Substitutions in a nanobody against a Bacillaceae hydroxyacylglutathione hydrolase

The target is a Zn-dependent hydroxyacylglutathione hydrolase from Bacillaceae, possibly a single domain of it. Its site combines aromatic and acidic residues on helices and a neighbouring loop.

Target sequence: MVKTISAKEIAQKVINHEDLFILDARNTDDFDDWKIEGRNVKVHNAPYFDLLEGIDPIKDVLPKDQEIYVVCAKGGSSEFVAEQIEEAGYPDVYSIEGGMKAGVNI

Starting nanobody: EVKLVESGGGLVQPGGSLRLSCAASGSIRAFETIGWYRQTPGKQRDLVADITRRGITNYGDSVKGRFTISRDNTKNTVYLQMNSLKPEDTAVYYCYGKLFDGRPYWGQGTQVTVSS

The predicted pose of the binder on its target:
């Protein structure tokens, strides 16, 4: 099972201006409509459907020396994406519990 | 594009057994639910068995106790062990996967014929 982090913890990190890298696995329309934002937050949108056969499309975007936080709408597809990233050799990957619908309102 | 490919169908006598396989071109953990439907001529596809990402299994009433669904995540393969086969089990068996947003993926189907 991939590691998870609560939406509350993420929100607190954003409020505290922590350096965050977020991979948003929602479709682009939902991402364009609204997204996690903050002073030191980097967010990349990579829809889950583009990653079904592996993470090669995003390897050049993923930081190697920073935690990676994956979010989706409800939490299921972000768990899948985080697992793929972890299996590709990234040690600090988390899925955000419950996705954007769990109230990650930042 | 993820593809689902069935194998293991064929002709078998009543009371016999078959094992179906469904190989996915990507990780089967991408699916919220993956499993098997079957269709007889002139009828809708009916649930045979499925398994959720967390391993929860569900079976159609007519196959409970006779069929067993399983998976191997390392081989990206889902299996259907069919025991005590009856002529009523004759159908085309389809592998089916549902993504977390509900998008369906279907295999091409494999024929199972139970006849003496």
């Amino acid at each position: 099972m991939v590691k998870t982090i609560s939406a509350k913890e993420i929100a607190q990190k954003v409020i505290n201006h922590e350096d965050l890298f977020i991979l948003d696995a929602r479709n682009t329309d939902d991402f364009d409509d609204w997204k996690i934002e903050g002073r030191n937050v980097k967010v990349h949108n990579a829809p889950y459907f583009d990653l079904l056969e592996g993470i090669d499309p995003i390897k050049d975007v993923l930081p190697k020396d920073q935690e990676i936080y994956v979010v989706c709408a409800k939490g299921g597809s972000s768990e899948f994406v985080a697992e793929q990233i972890e299996e590709a050799g990234y040690p600090d990957v988390y899925s955000i519990e419950g996705g954007m619908k769990a109230g990650v309102n930042i | 594009e993820v593809k689902l490919v069935e194998s293991g169908g064929g002709l078998v006598q009543p009371g016999g057994s078959l094992r179906l396989s469904c190989a996915a071109s990507g990780s089967i953990r991408a699916f919220e639910t993956i499993g098997w439907y079957r269709q007889t001529p002139g009828k809708q596809r009916d649930l045979v068995a499925d398994i959720t990402r967390r391993g929860i299994t569900n079976y159609g009433d007519s196959v409970k106790g006779r069929f067993t669904i399983s998976r191997d995540n390392t081989k990206n393969t889902v299996y259907l062990q069919m025991n005590s086969l009856k002529p009523e089990d004759t159908a085309v068996y389809y592998c089916y996967g549902k993504l977390f947003d509900g998008r369906p993926y279907w295999g091409q189907g494999t024929q199972v014929t139970v006849s003496s």

The target's helices contribute Y48, F49, G76, S77, E79, F80, E83 and Q84, and its loop contributes L52, E53 and G54. Numbering is sequential along each chain, and residues belong to the binder unless assigned to the target. Every structure here is computed, and every binding outcome is inferred from those structures rather than measured.

1. R29 lies against target F80 and forms salt bridges with target E83 and E87, F31 grazes target Y48, and L99 rests on target Y48, F49 and L52. How does a variant with R29->N, F31->W and L99->T compare with the starting design, our incumbent? Result: Its predicted affinity falls short. No reliable pose emerges, so lost charge pairing, lost hydrophobic contact and crowding all remain possible causes.

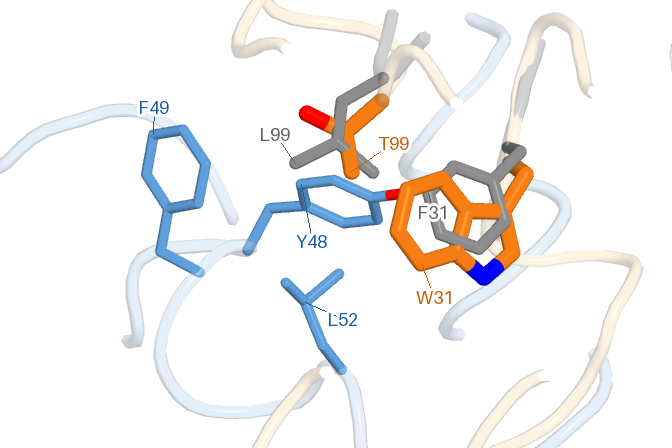
L99->T and F31->W, with old side chains gray, new ones orange, and target Y48, F49 and L52 blue. Each close-up shows one of several predicted models, with close polar atoms joined by dashes; the discussion ignores those that don't recur across predictions.

2. A30 makes a backbone hydrogen bond to target Y48 and touches target F80, while K98 has no stable contact. Is there any penalty from A30->I and K98->L? Result: Yes, a predicted penalty. The binder's placement becomes uncertain; branched isoleucine may be too bulky where alanine fits.

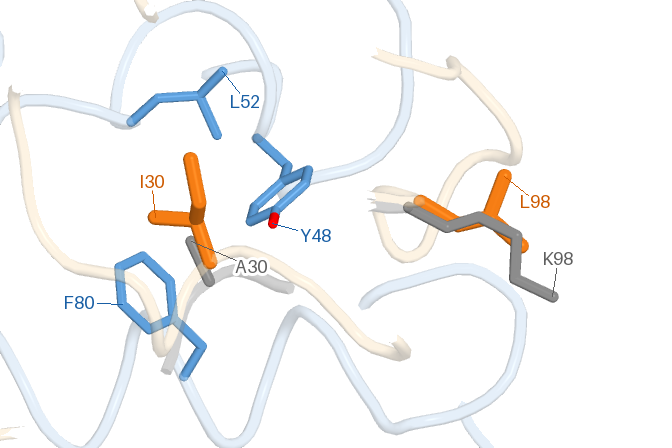
A30->I and K98->L with target Y48, L52 and F80.

3. A30 sits by target Y48 and F80, and Y105 skims target L52. Do A30->V and Y105->M enhance binding? Result: No, they reduce modelled binding. The new contacts are uncertain, but even valine may crowd position 30.

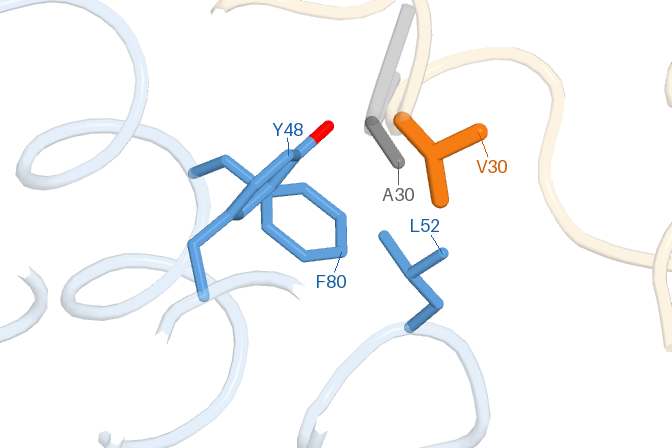
A30->V with target Y48, L52 and F80.

4. A30 and L99 both meet target Y48. Do A30->I and L99->W compromise recognition? Result: Yes, predicted recognition suffers badly. There is no dependable pose, though enlarging two residues around one target ring plausibly obstructs the fit.

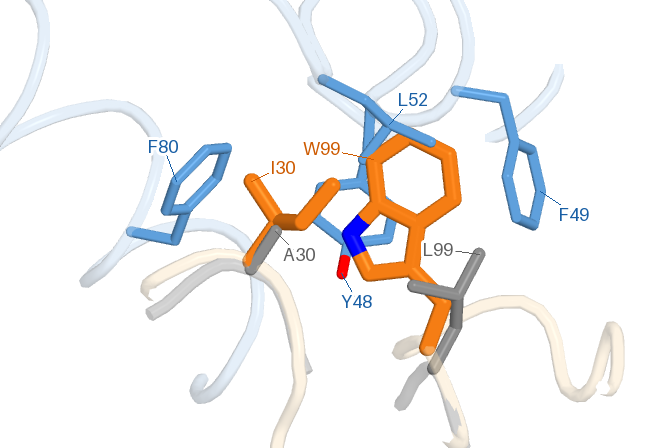
L99->W and A30->I, laid onto the incumbent's pose, with target Y48, F49, L52 and F80.

5. In CDR3, F100 covers target Y48, G76 and S77, and R103 leans on target F49. How does a variant with F100->D and R103->S compare with the incumbent? Result: It trails in computed affinity. Its pose is unresolved; short polar side chains probably cover this uncharged surface poorly.

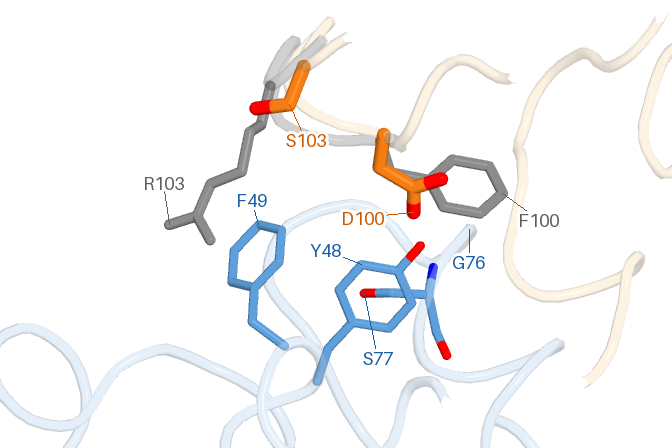
F100->D and R103->S with target Y48, F49, G76 and S77.

6. S27 in CDR1 touches target F80, and Y105 skims target L52. Any penalty from S27->L and Y105->L? Result: None; predicted binding improves, and this becomes the incumbent. L27 contacts target E53, F80 and Q84, and its backbone hydrogen-bonds to that of target L52. A30 also reaches target L52, while S25 loses its hydrogen bond to target E53. L105 makes no stable contact, so leucine spanning the target's loop and helix from position 27 is a plausible explanation, although neither substitution is isolated.

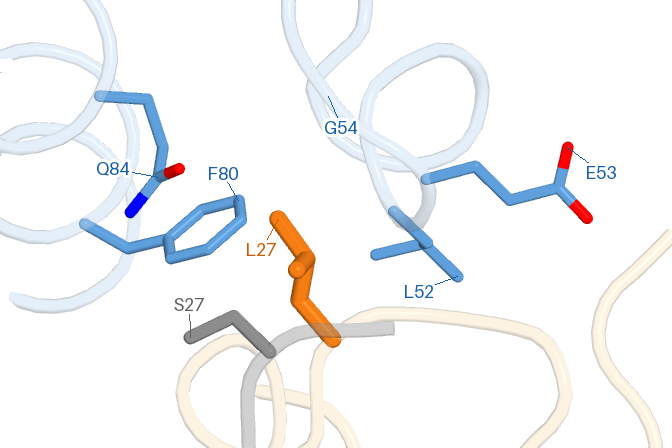
S27->L with target L52, E53, G54, F80 and Q84.

7. L27 spans that loop and helix, R53 pairs with target E79 and E83 and touches target F80, and R103 meets target F49. Do L27->G, R53->Y and R103->G enhance binding? Result: No, expected binding drops sharply. No trustworthy pose is available, but the glycines presumably sacrifice packing and loosen their loops.

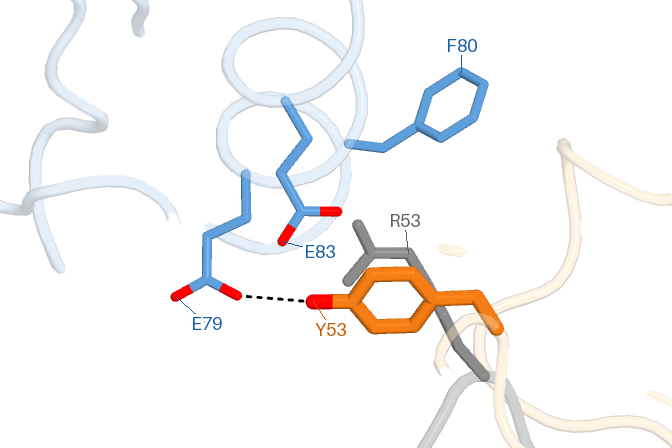
R53->Y with target E79, F80 and E83.

8. A30 now nestles among target Y48, L52 and F80, while I56 has no lasting contact. Do A30->V and I56->T compromise recognition? Result: Yes, severely, in the prediction. The pose is uncertain, and crowding at position 30 is again a reasonable suspicion.

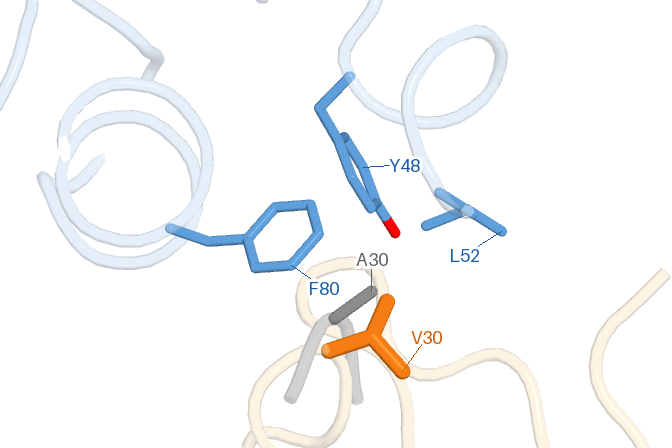
A30->V with target Y48, L52 and F80.

9. G26 brushes target L52 and E53, F100 covers target Y48, G76 and S77, and P104 has no stable contact. How does a variant with G26->V, F100->Y and P104->Q compare? Result: It outperforms the incumbent in predicted affinity and replaces it. V26 packs against target L52 and E53, Y100 keeps the earlier packing and backbone hydrogen bond to target Y48, and Q104 stays unengaged. L27 gains packing with target L52, and D101 with target Y48; V2 loses target L52, and L99 loses target F49 and L52. Fuller coverage of the target's loop may help, but the credit cannot be divided.

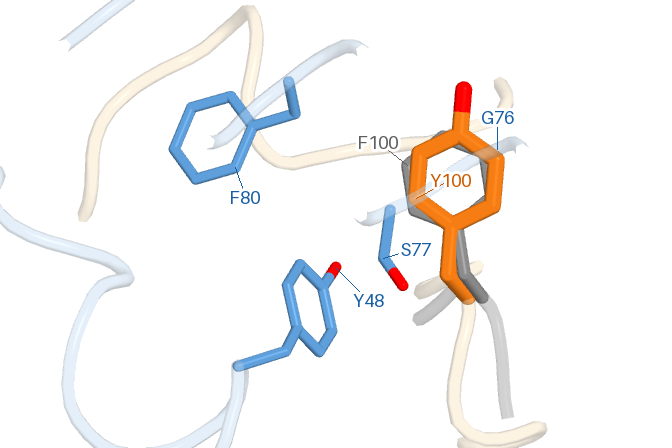
F100->Y with target Y48, G76, S77 and F80.

10. L27 contacts target L52, E53, F80 and Q84, and R53 engages target E79, F80 and E83. Is there a penalty from L27->N and R53->N? Result: Yes, a large predicted one. N27 keeps only target F80, N53 disengages, and A30 loses target L52. Asparagine seems too polar or short for these positions, and contacts gained by E1 and L99 apparently cannot compensate.

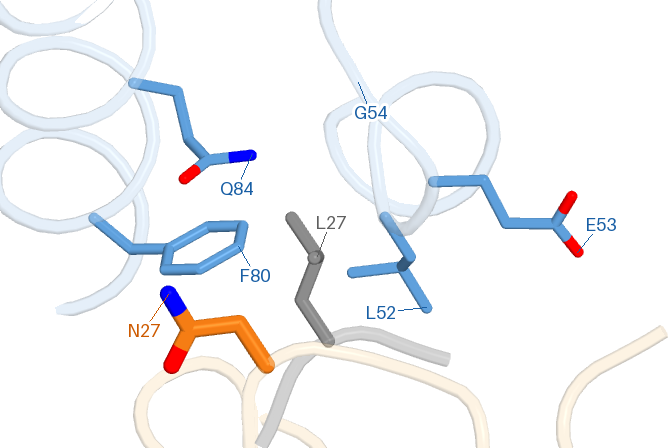
L27->N with target L52, E53, G54, F80 and Q84.

11. R53 forms salt bridges with target E79 and E83 beside target F80, and D101 touches target Y48. Do R53->I and D101->T enhance binding? Result: No, computed binding weakens. T101 retains target Y48, but I53 reaches only target F80. Isoleucine probably gives up the salt bridges without supplying enough packing in return.

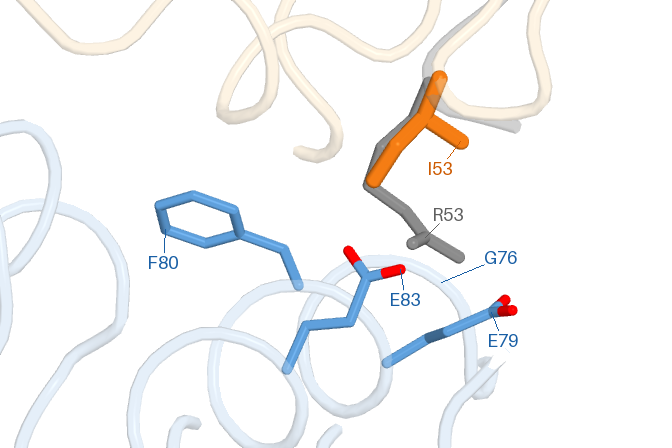
R53->I with target G76, E79, F80 and E83.

12. A30 adjoins target Y48, L52 and F80, while R103 now only grazes target F49 and L52. Do A30->M and R103->K compromise recognition? Result: Yes, modelled recognition is much poorer. No clear pose remains. Lysine preserves the charge, which makes methionine's bulk the likelier cause.

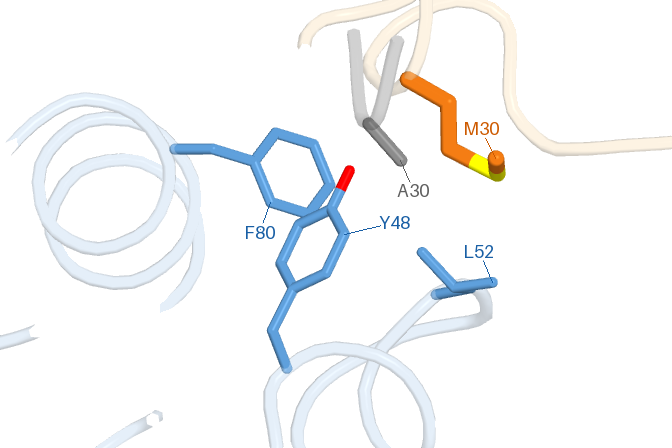
A30->M with target Y48, L52 and F80.

13. V26 rests on target L52 and E53, and Y100 on target Y48, G76 and S77. How does a variant with V26->M and Y100->K compare? Result: Its predicted affinity falls far short. Its placement is unreliable, but flexible, charged lysine is probably a poor replacement for a flat ring, and methionine may add to the cost.

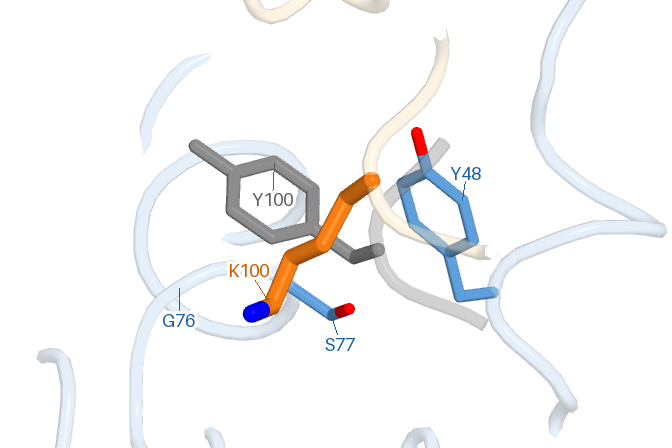
Y100->K with target Y48, G76 and S77.

14. Neither I56 in CDR2 nor L105 in CDR3 consistently touches the target. Any penalty from I56->S and L105->Y, which restores the original tyrosine? Result: None; there is a predicted gain, and both enter the incumbent. Neither new residue makes a stable contact, while L99 regains target F49 and D101 loses target Y48. These contacts do not explain the gain.

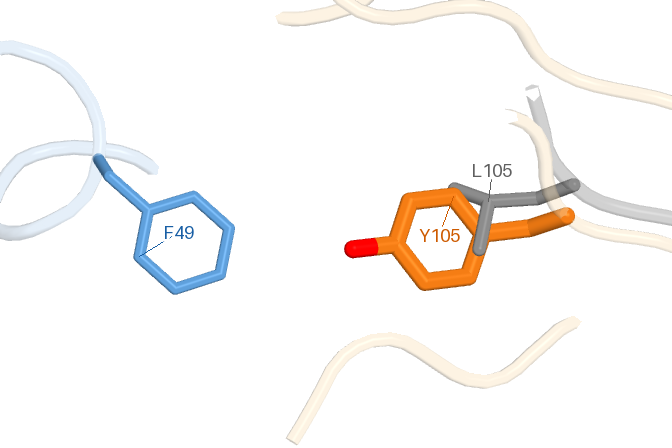
L105->Y with target F49.

15. R53 lies along target E79 and F80, with salt bridges to target E79 and E83, and D101 brushes target F49. Do R53->F and D101->G enhance binding? Result: Yes, predicted binding is enhanced, and the variant becomes the incumbent. F53 spreads across target E79, F80 and E83, while G101 has no lasting contact. R29 loses its packing against target E83 and its salt bridge to target E87. A broad ring may repay the lost charge pairing through packing, though removing an aspartate near an acidic target could also help.

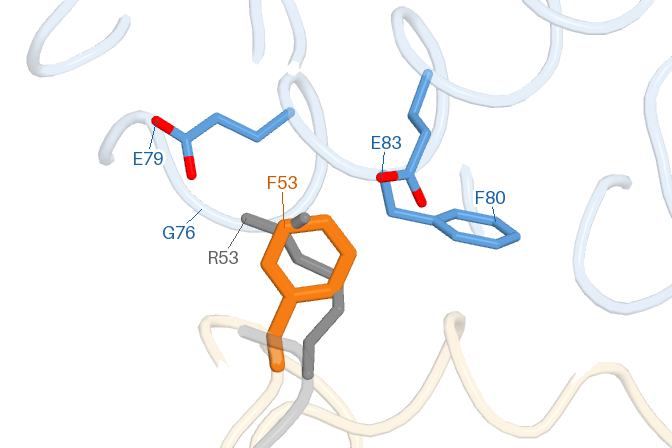
R53->F with target G76, E79, F80 and E83.

16. V26 and L27 cover target L52 and E53, L27 also meets target F80 and Q84, and R29 touches target F80 and pairs with target E83. Do V26->I, L27->Y and R29->V compromise recognition? Result: Yes, computed recognition deteriorates greatly. I26 keeps the same partners, and Y27 adds target G54 and a hydrogen bond to the backbone of target E53. However, Y27 and L99 no longer pack against target L52, V29 keeps only target F80, and F53 loses target E83. The missing salt bridge and disturbed packing may outweigh the additions.

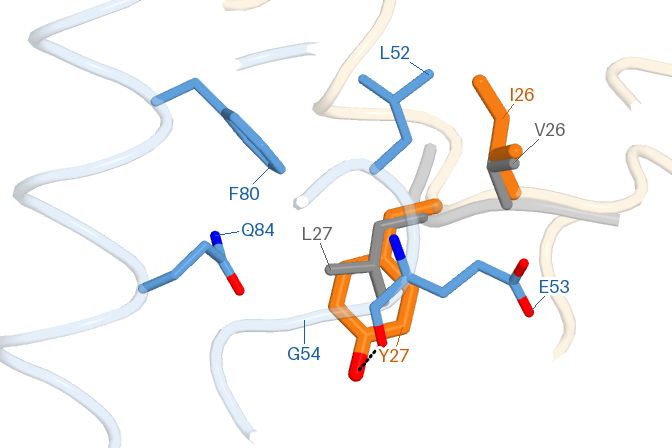
L27->Y and V26->I with target L52, E53, G54, F80 and Q84.

17. L27 links target L52 and E53 with target F80 and Q84, and F53 covers target E79, F80 and E83. How does a variant with L27->S and F53->S compare? Result: It lags far behind in expected affinity. S27 retains only target F80, S53 disengages, and V26, A30 and L99 also shed contacts. Serine appears too small to span either surface.

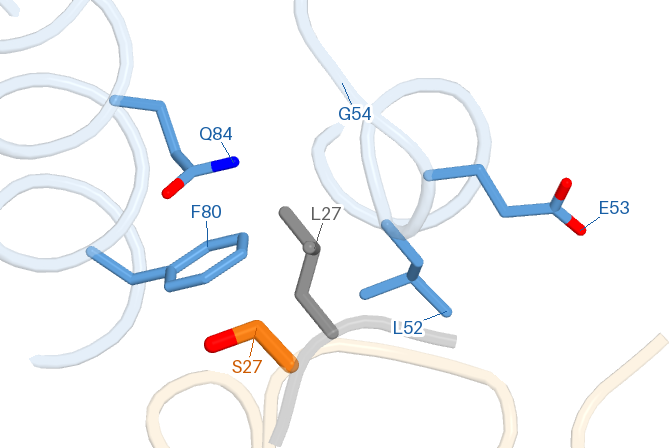
L27->S with target L52, E53, G54, F80 and Q84.

The best design is the incumbent from trial 15, predicted to bind far better than the start, with a confidently modelled interface. It carries G26->V, S27->L, R53->F, I56->S, F100->Y, D101->G and P104->Q.

Final nanobody: EVKLVESGGGLVQPGGSLRLSCAASVLIRAFETIGWYRQTPGKQRDLVADITFRGSTNYGDSVKGRFTISRDNTKNTVYLQMNSLKPEDTAVYYCYGKLYGGRQYWGQGTQVTVSS

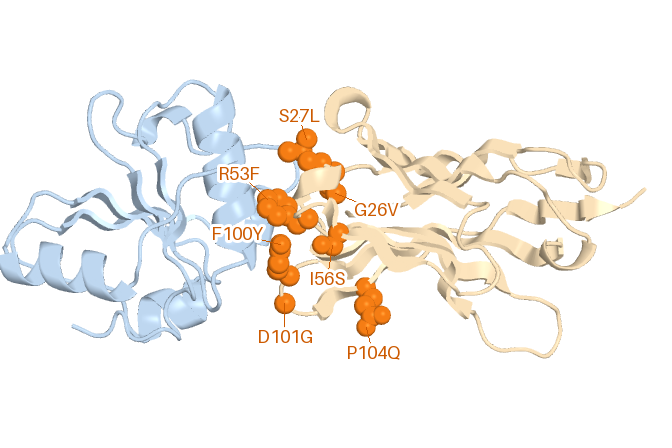
The final complex, with the target pale blue, the binder pale orange, and side chains that differ from the start as orange spheres.

So what does this target want? With the caution that substitutions always come in groups here, the predictions favor hydrophobic coverage of target Y48, L52 and F80. In CDR1, that means compact V26 on the target's loop, L27 reaching from loop to helix, and small A30 with its backbone bonded to target Y48. In CDR2, they favor the broad ring of F53 across target E79, F80 and E83, while R29 and R54 supply salt bridges to target E83 and E79, respectively. In CDR3, they favor aliphatic L99, an aromatic ring at 100 over target Y48, G76 and S77, and long R103 against target F49. They argue against enlarging position 30, placing small polar residues at 27 or 53, or putting a charge at 100, and they offer no support for removing R29.